Nanobody variants against a DUF4258 domain-containing protein

The starting design was a 119-residue nanobody (VHH), modelled against a face of a DUF4258 domain-containing protein made up of helix, strand and loop residues. None of the binders here was made or assayed, so all structures and binding effects are predictions.

Target sequence: MNKIRFEVRSTLDVMIRTTEEYWELITELKHPIIKKYENEVKETLQDPDEVRVSKKDSTVFLYYKQYRRLKMRYICVLTKRLNSEGFIISAYLADKIKKGNIIWQKKS

Starting design: QVQLVESGGGLVQPGGSLRLSCAASGRIDDGFEMNWVRQPPGKGLEWVSGIILAVDFPTYADSVEGRFTIIRDNDKKMVYLQMTSLKTEDTAVYYCARTDLMSGSRDYEGQGTQVTVSS

Co-folded model of the target and the binder:
């Protein structure tokens, strides 16, 4: 039994969710700095600058959004798509976009 | 219902190397994330490394990046942590954990394996 912490519709029109337990793994152990950016993680999924697909696994998507208040760093949210649903598998700050093939970009 | 058994710990000098092993009684495939966490003496749990089959790169805590390598063998149901350039602050009990990516449920950490880095 795992309580849903949040669920958002991504820019790819996929419902992406995370559980309380997995979010705690991310924010208490893996990437503590992300704890204060939960809203930005949601925004990155809903309104990214760019989405890429993993070269190694076509069900893994990387959502990137750059934040001026974070010294122009990106929030990267990694997701795994299983059937018609998506799950967060990591979230972190990055200086630049590195991995994957572009499948969506916001138009200016 | 998956049991995880850690082994391979021991006493080493600073600069030394160890390889930790985690034997799982169940699947460790692309539906799961495997993690190493550690508990230094008198302190709380600290995440060390994680690996998801679907992710292009294994991930590491800043304090171990460049020194530790997480390795998995799905066929043998094994996950390893290759540690090099060990420091005294790496002294801890090391645990592995399996997380189901769909549900977020974490399977049990095992009993752990002690790593002691001391002159």
């Amino acid at each position: 039994m795992n309580k849903i912490r949040f669920e958002v519709r991504s820019t790819l029109d996929v419902m992406i969710r995370t559980t309380e337990e997995y979010w705690e793994l991310i924010t208490e152990l893996k990437h503590p700095i992300i704890k204060k950016y939960e809203n930005e993680v949601k925004e990155t999924l809903q309104d990214p600058d760019e989405v890429r697909v993993s070269k190694k696994d076509s069900t893994v998507f990387l959502y990137y959004k750059q934040y001026r208040r974070l010294k122009m760093r990106y929030i990267c949210v990694l997701t795994k798509r299983l059937n018609s649903e998506g799950f967060i598998i990591s979230a972190y700050l990055a200086d630049k976009i590195k991995k994957g093939n572009i499948i969506w970009q916001k138009k200016s | 219902q998956v049991q995880l058994v850690e082994s391979g710990g021991g006493l080493v000098q600073p600069g030394g190397s160890l390889r930790l092993s985690c034997a799982a009684s169940g699947r460790i495939d692309d539906g799961f994330e495997m993690n190493w966490v550690r508990q230094p003496p008198g302190k709380g749990l600290e995440w060390v490394s994680g690996i998801i089959l679907a992710v292009d790169f294994p991930t590491y805590a800043d304090s171990v990046e460049g020194r530790f390598t997480i390795i998995r063998d799905n066929d043998k149901k094994m996950v390893y942590l290759q540690m090099t350039s060990l420091k005294t602050e790496d002294t801890a009990v090391y645990y592995c954990a399996r997380t189901d990516l769909m549900s977020g449920s974490r399977d049990y950490e095992g009993q752990g394996t002690q790593v002691t880095v001391s002159s």

Residues are numbered sequentially along each chain, not by an antibody scheme. On the helical side of the site, binder E33 formed a hydrogen bond with target Y22 and a salt bridge with target K30, while binder W47 lay against target L29 and K30. Binder I52, V55, L101 and M102 covered the target's hydrophobic strand residues L78, L82, F87 and I89. Binder D56 and S103 met the target's loops at K56 and N2, respectively. This design served as the first running best.

1. L101D+S103E replaced a leucine that rested on target I89 and a serine with a backbone hydrogen bond to target N2. With both replacements, predicted affinity for the target decreased. The variant could not be placed reliably, so its contacts were unknown. An acid may have been costly beside the hydrophobic strands, but the two replacements could not be judged separately.

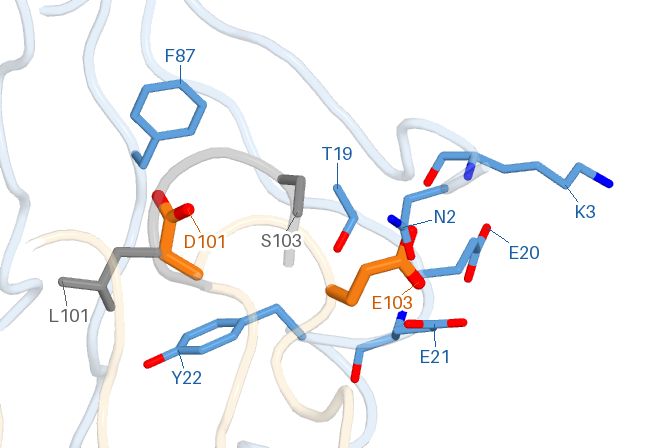
L101D+S103E laid onto the earlier pose near target N2, Y22 and F87, with old side chains gray, new ones orange and target residues blue. The close-ups each come from a single predicted structure, whose polar contacts are dashed; the description keeps to bonds found in a majority of the models.

2. E33H+R106S changed the glutamate bonded to target Y22 and K30, along with an arginine that only grazed target E21, L25 and L29. Relative to the running best, computed binding deteriorated. No dependable pose emerged. Loss of the glutamate's charge pairing was a plausible cause, though this trial did not isolate it.

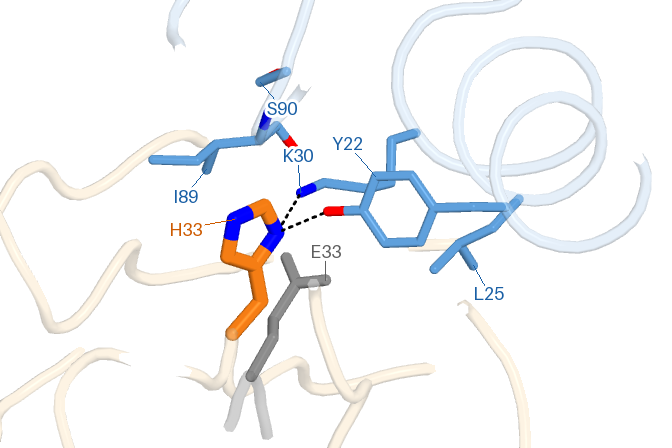
E33H with target Y22, L25 and K30.

3. F57H put a smaller, more polar ring in place of a phenylalanine that leaned on target K99. With it, the target was predicted to be held about as tightly, and the running best stood. The histidine lay against target Y92 instead, possibly trading one modest contact for another.

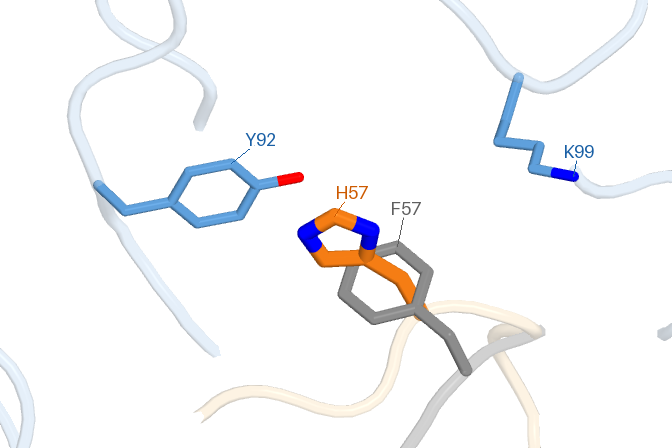
F57H with target Y92 and K99.

4. R106M removed the charge from the arginine at the fringe of target E21, L25 and L29. The variant roughly matched the running best in modelled binding and was not kept. Its placement was uncertain, so contacts could not explain the result, which suggested that the charge contributed little.

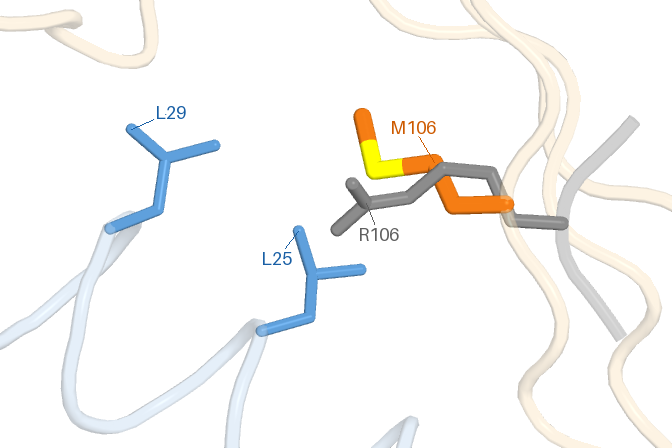
R106M with target L25 and L29.

5. F57W enlarged the ring that touched target K99. What this did to predicted binding was essentially nothing, and phenylalanine stayed. The tryptophan retained the contact with target K99 and also reached target L62 and L78. Together with the histidine result, this implied that the position tolerated several rings without rewarding extra surface.

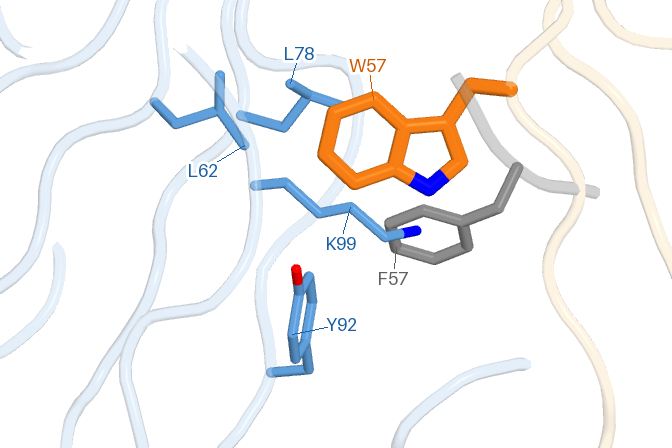
F57W with target L62, L78, Y92 and K99.

6. E33S shortened the side chain that linked target Y22 and K30. Swapped into the running best, it impaired computed binding. The model gave no trustworthy arrangement for the complex. Serine is uncharged and was probably too short to reach both of the glutamate's partners.

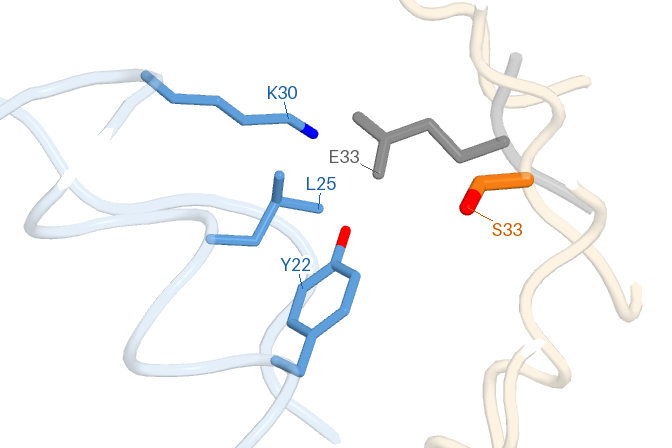
E33S with target Y22, L25 and K30.

7. E33V put a branched hydrophobic residue in place of the same glutamate, the partner of target Y22 and K30. With valine there, expected affinity fell, and the pose was again unresolved. Since a polar and a nonpolar replacement had each lost ground alone, the position appeared to need glutamate's charge, its reach, or both.

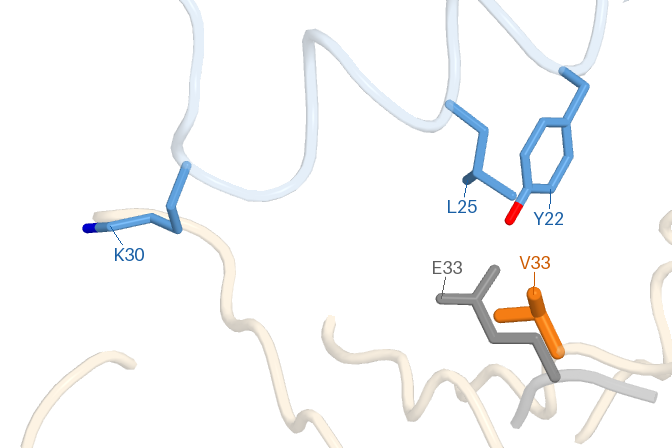
E33V with target Y22, L25 and K30.

8. V55S exchanged a valine in contact with target L78 for a small polar residue. Relative to the running best, predicted binding improved greatly, and the variant took its place. The serine formed a hydrogen bond with target K56. Elsewhere, binder F57 gained contacts with target S54 and V60, and binder L101 with target K80, while binder D56 lost its salt bridge to target K56. A small hydroxyl side chain probably suited this polar loop and let the nanobody settle differently across the site.

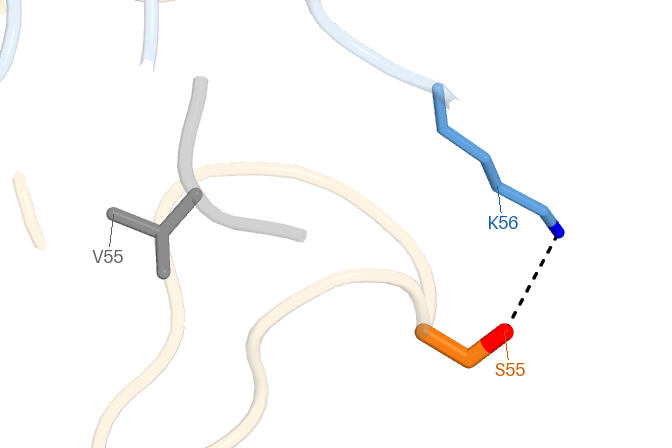
V55S with target K56, the old binder laid onto the new pose.

9. L101R introduced a positive charge where leucine now sat against target Y22 and K80. The target was predicted to be held more weakly. The arginine only skimmed target Y22, K80, L82 and F87, and binder M102 came away from target L82. A charged group seemed a poor substitute for compact hydrophobic packing, which also fitted the earlier pair containing L101D.

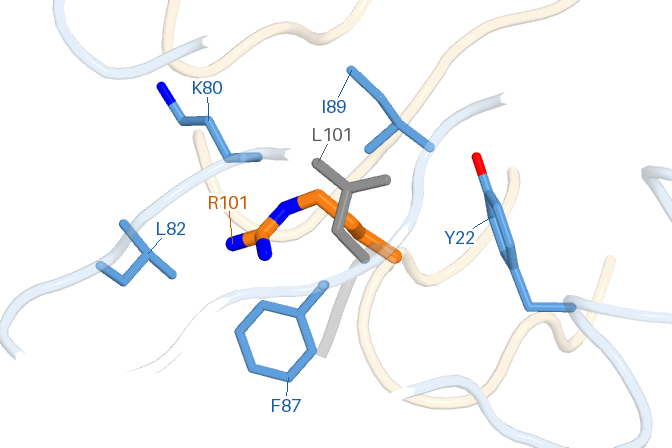
L101R with target Y22, K80, L82 and F87.

10. G104Q added a side chain to a glycine that lay just within reach of target T19, E21 and Y22. The running best remained the better binder in the prediction. Yet the glutamine pressed against target Y22 and F87 and hydrogen-bonded to the backbone of target I88, and binder V37 gained a contact with target L29. These gains did not explain the decline. The binder loop may have depended on glycine's small size or backbone freedom.

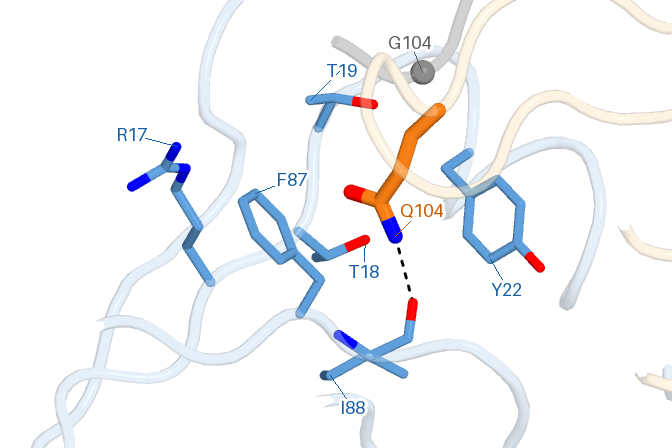
G104Q with target T19, Y22, F87 and I88.

11. D30E+T99A lengthened an aspartate that paired with target K80 but lay near the like charge of target D57, and trimmed a threonine resting on target Y22. The effect on computed binding was a clear improvement, and both replacements joined the running best. The glutamate kept the salt bridge, reached target L82 and no longer sat close to target D57, while the alanine lightly brushed target Y22 and L25. Relief of charge repulsion was a reasonable explanation, but neither replacement was tried alone.

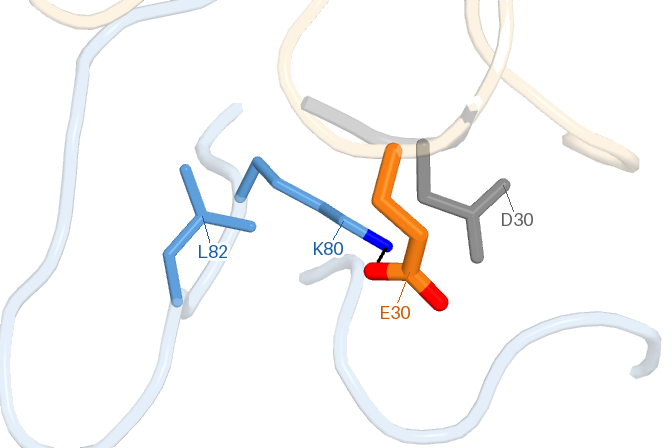
D30E with target K80 and L82.

12. R106M was tried on the updated running best, where the arginine lay against target L25. Swapped in, it did not appreciably alter predicted binding and was not carried forward. Methionine kept that contact, and binder P58 gained a backbone hydrogen bond to target K98. Either long side chain could apparently supply the nonpolar surface used here.

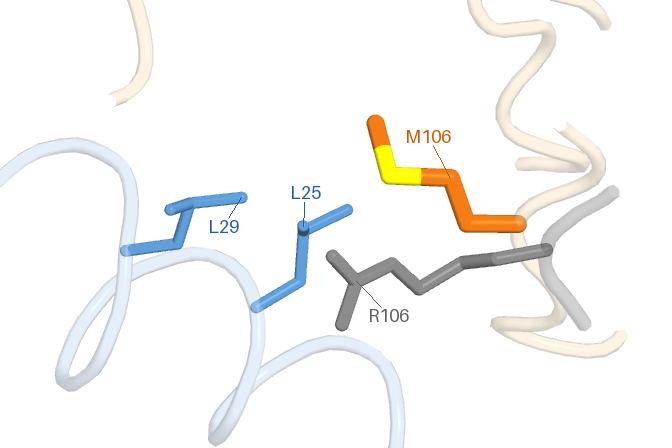
R106M with target L25 and L29.

13. G104V placed a branched side chain on the glycine bordering target T19, E21 and Y22. With this replacement, predicted affinity dropped sharply. Valine touched target Y22, but binder E30 lost its salt bridge to target K80, binder I52 its contact with target V60, and binder D56 its hydrogen bond to the backbone of target K55. As with glutamine, a side chain probably strained or crowded the loop, and branching next to the backbone may have made that harder to absorb.

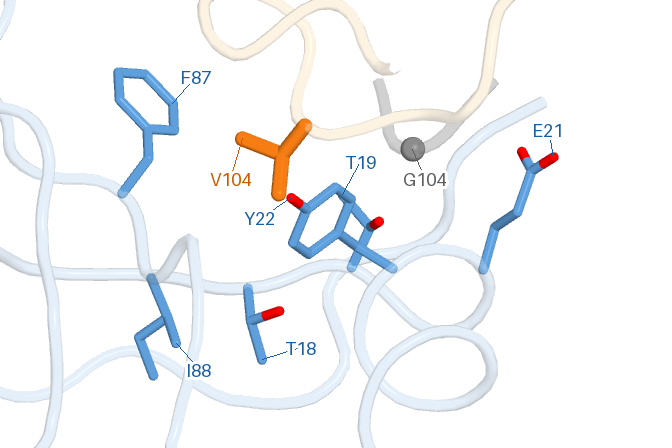
G104V with target T19, E21, Y22 and F87.

14. N35Y put an aromatic ring in place of an asparagine that scarcely reached target K30. Modelled binding persisted about unchanged, as did the running best. The tyrosine met target L25, binder I52 shifted from target V60 to K80, and binder R106 gained a contact with target E21. Binder D56 lost its bond to the backbone of target K55. The gains and losses may have cancelled.

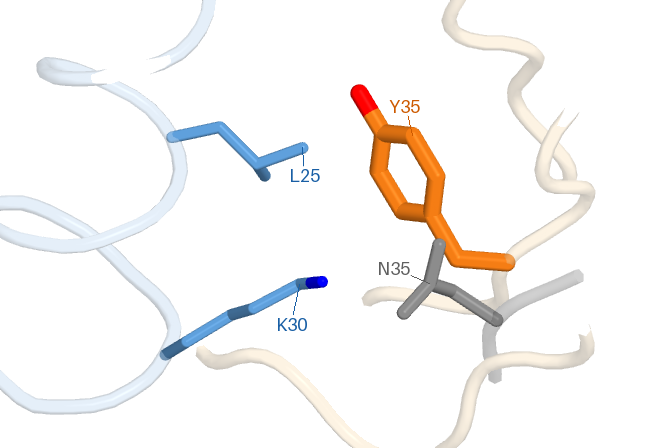
N35Y with target L25 and K30.

15. D56G removed a side chain that lay along target K56 and hydrogen-bonded to the backbone of target K55 and K56. The target was predicted to be held far more tightly, and this became the running best. Glycine itself hardly touched target K56, but binder S55 and F57 both closed onto target D57, the serine with a hydrogen bond. Binder E30 lost its salt bridge to target K80, and binder I52 and F57 lost contacts with target V60 and L62, respectively. Removing a negative charge and freeing the backbone plausibly let the neighbouring residues approach the target's aspartate.

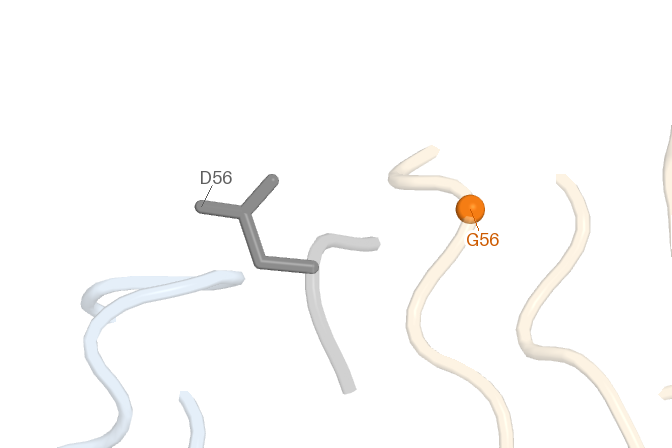
D56G, with the old binder laid onto the new pose.

16. P58D substituted an acid for a proline nestled against target K56. The variant about equalled the running best as a predicted binder, so proline was retained. The aspartate formed a salt bridge with that lysine, and binder I52 gained a contact with target K80. The new charge pair may only have repaid the loss of proline's packing and rigidity.

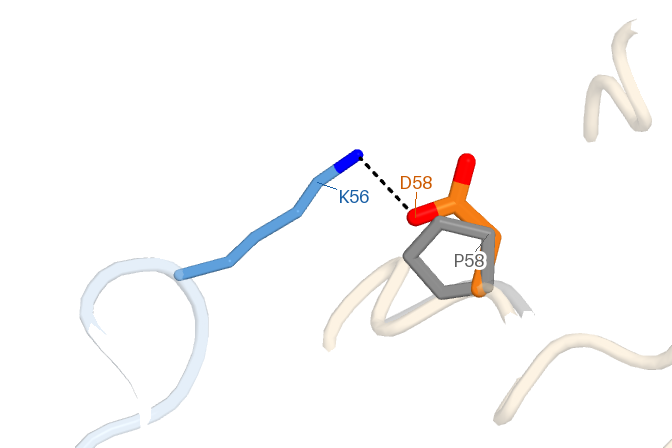
P58D with target K56.

17. S55I+S103T changed two serines, the first hydrogen-bonded to target D57 and the second joined backbone to backbone with target N2. Swapped into the running best, the pair severely impaired computed binding. Isoleucine still touched target D57 but could not supply the side-chain hydrogen bond. Threonine lay against target N2 and made backbone hydrogen bonds with it and target T19, and binder S105 bonded to target E21. Binder F57, P58 and A99 lost their contacts with target D57, K56 and Y22, respectively. Serine's earlier advantage over valine made the isoleucine the likelier cause, though a cost from threonine could not be excluded.

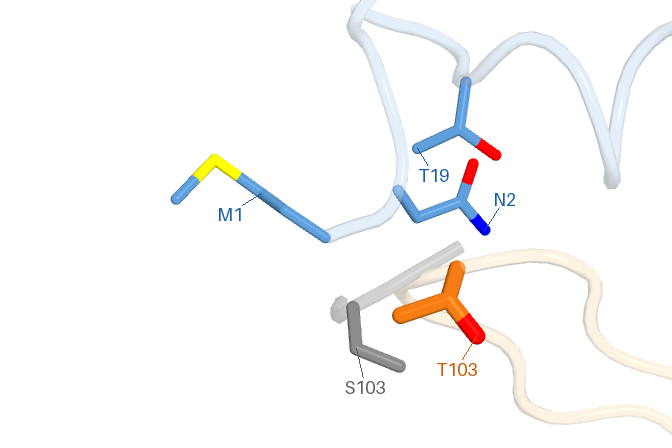
S103T with target M1, N2 and T19.

The best design overall carried D30E+V55S+D56G+T99A. It was predicted to bind far better than the starting design, and its interface was modelled with confidence.

Final design: QVQLVESGGGLVQPGGSLRLSCAASGRIDEGFEMNWVRQPPGKGLEWVSGIILASGFPTYADSVEGRFTIIRDNDKKMVYLQMTSLKTEDTAVYYCARADLMSGSRDYEGQGTQVTVSS

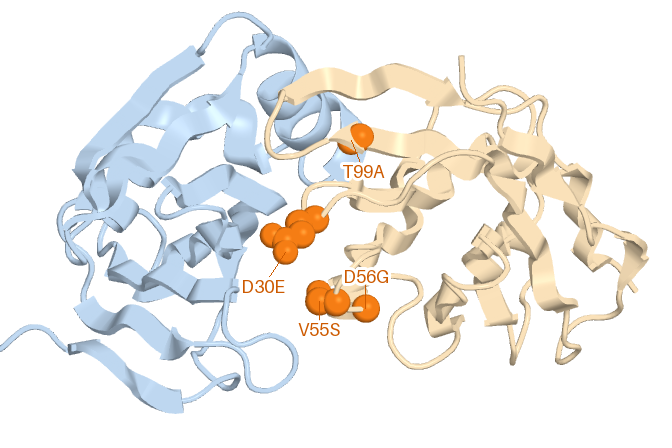
The whole final complex, with the target pale blue, the binder pale orange and side chains that differ from the start as orange spheres.

On the target's helical side, the predictions favored glutamate at binder position 33, bridging target Y22 and K30. Every variant that replaced it fared worse. Binder W47 covered target L29 and K30 nearby, though it was never varied. Over the strands, the favored design used hydrophobic side chains, with binder L101 on target Y22, K80 and I89, and the unvaried binder M102 on target L82 and F87.

At the target loop containing K56 and D57, the predictions favored small residues: serine at binder position 55 and glycine at 56 gave the largest gains. Binder E30 and A99 were favored as a pair. The single replacements tried at binder positions 35, 57, 58 and 106 made little difference. The features to avoid were a charge at binder position 101, probably a branched hydrophobe at 55, and a side chain in place of binder G104, where even added contacts came with weaker predicted binding.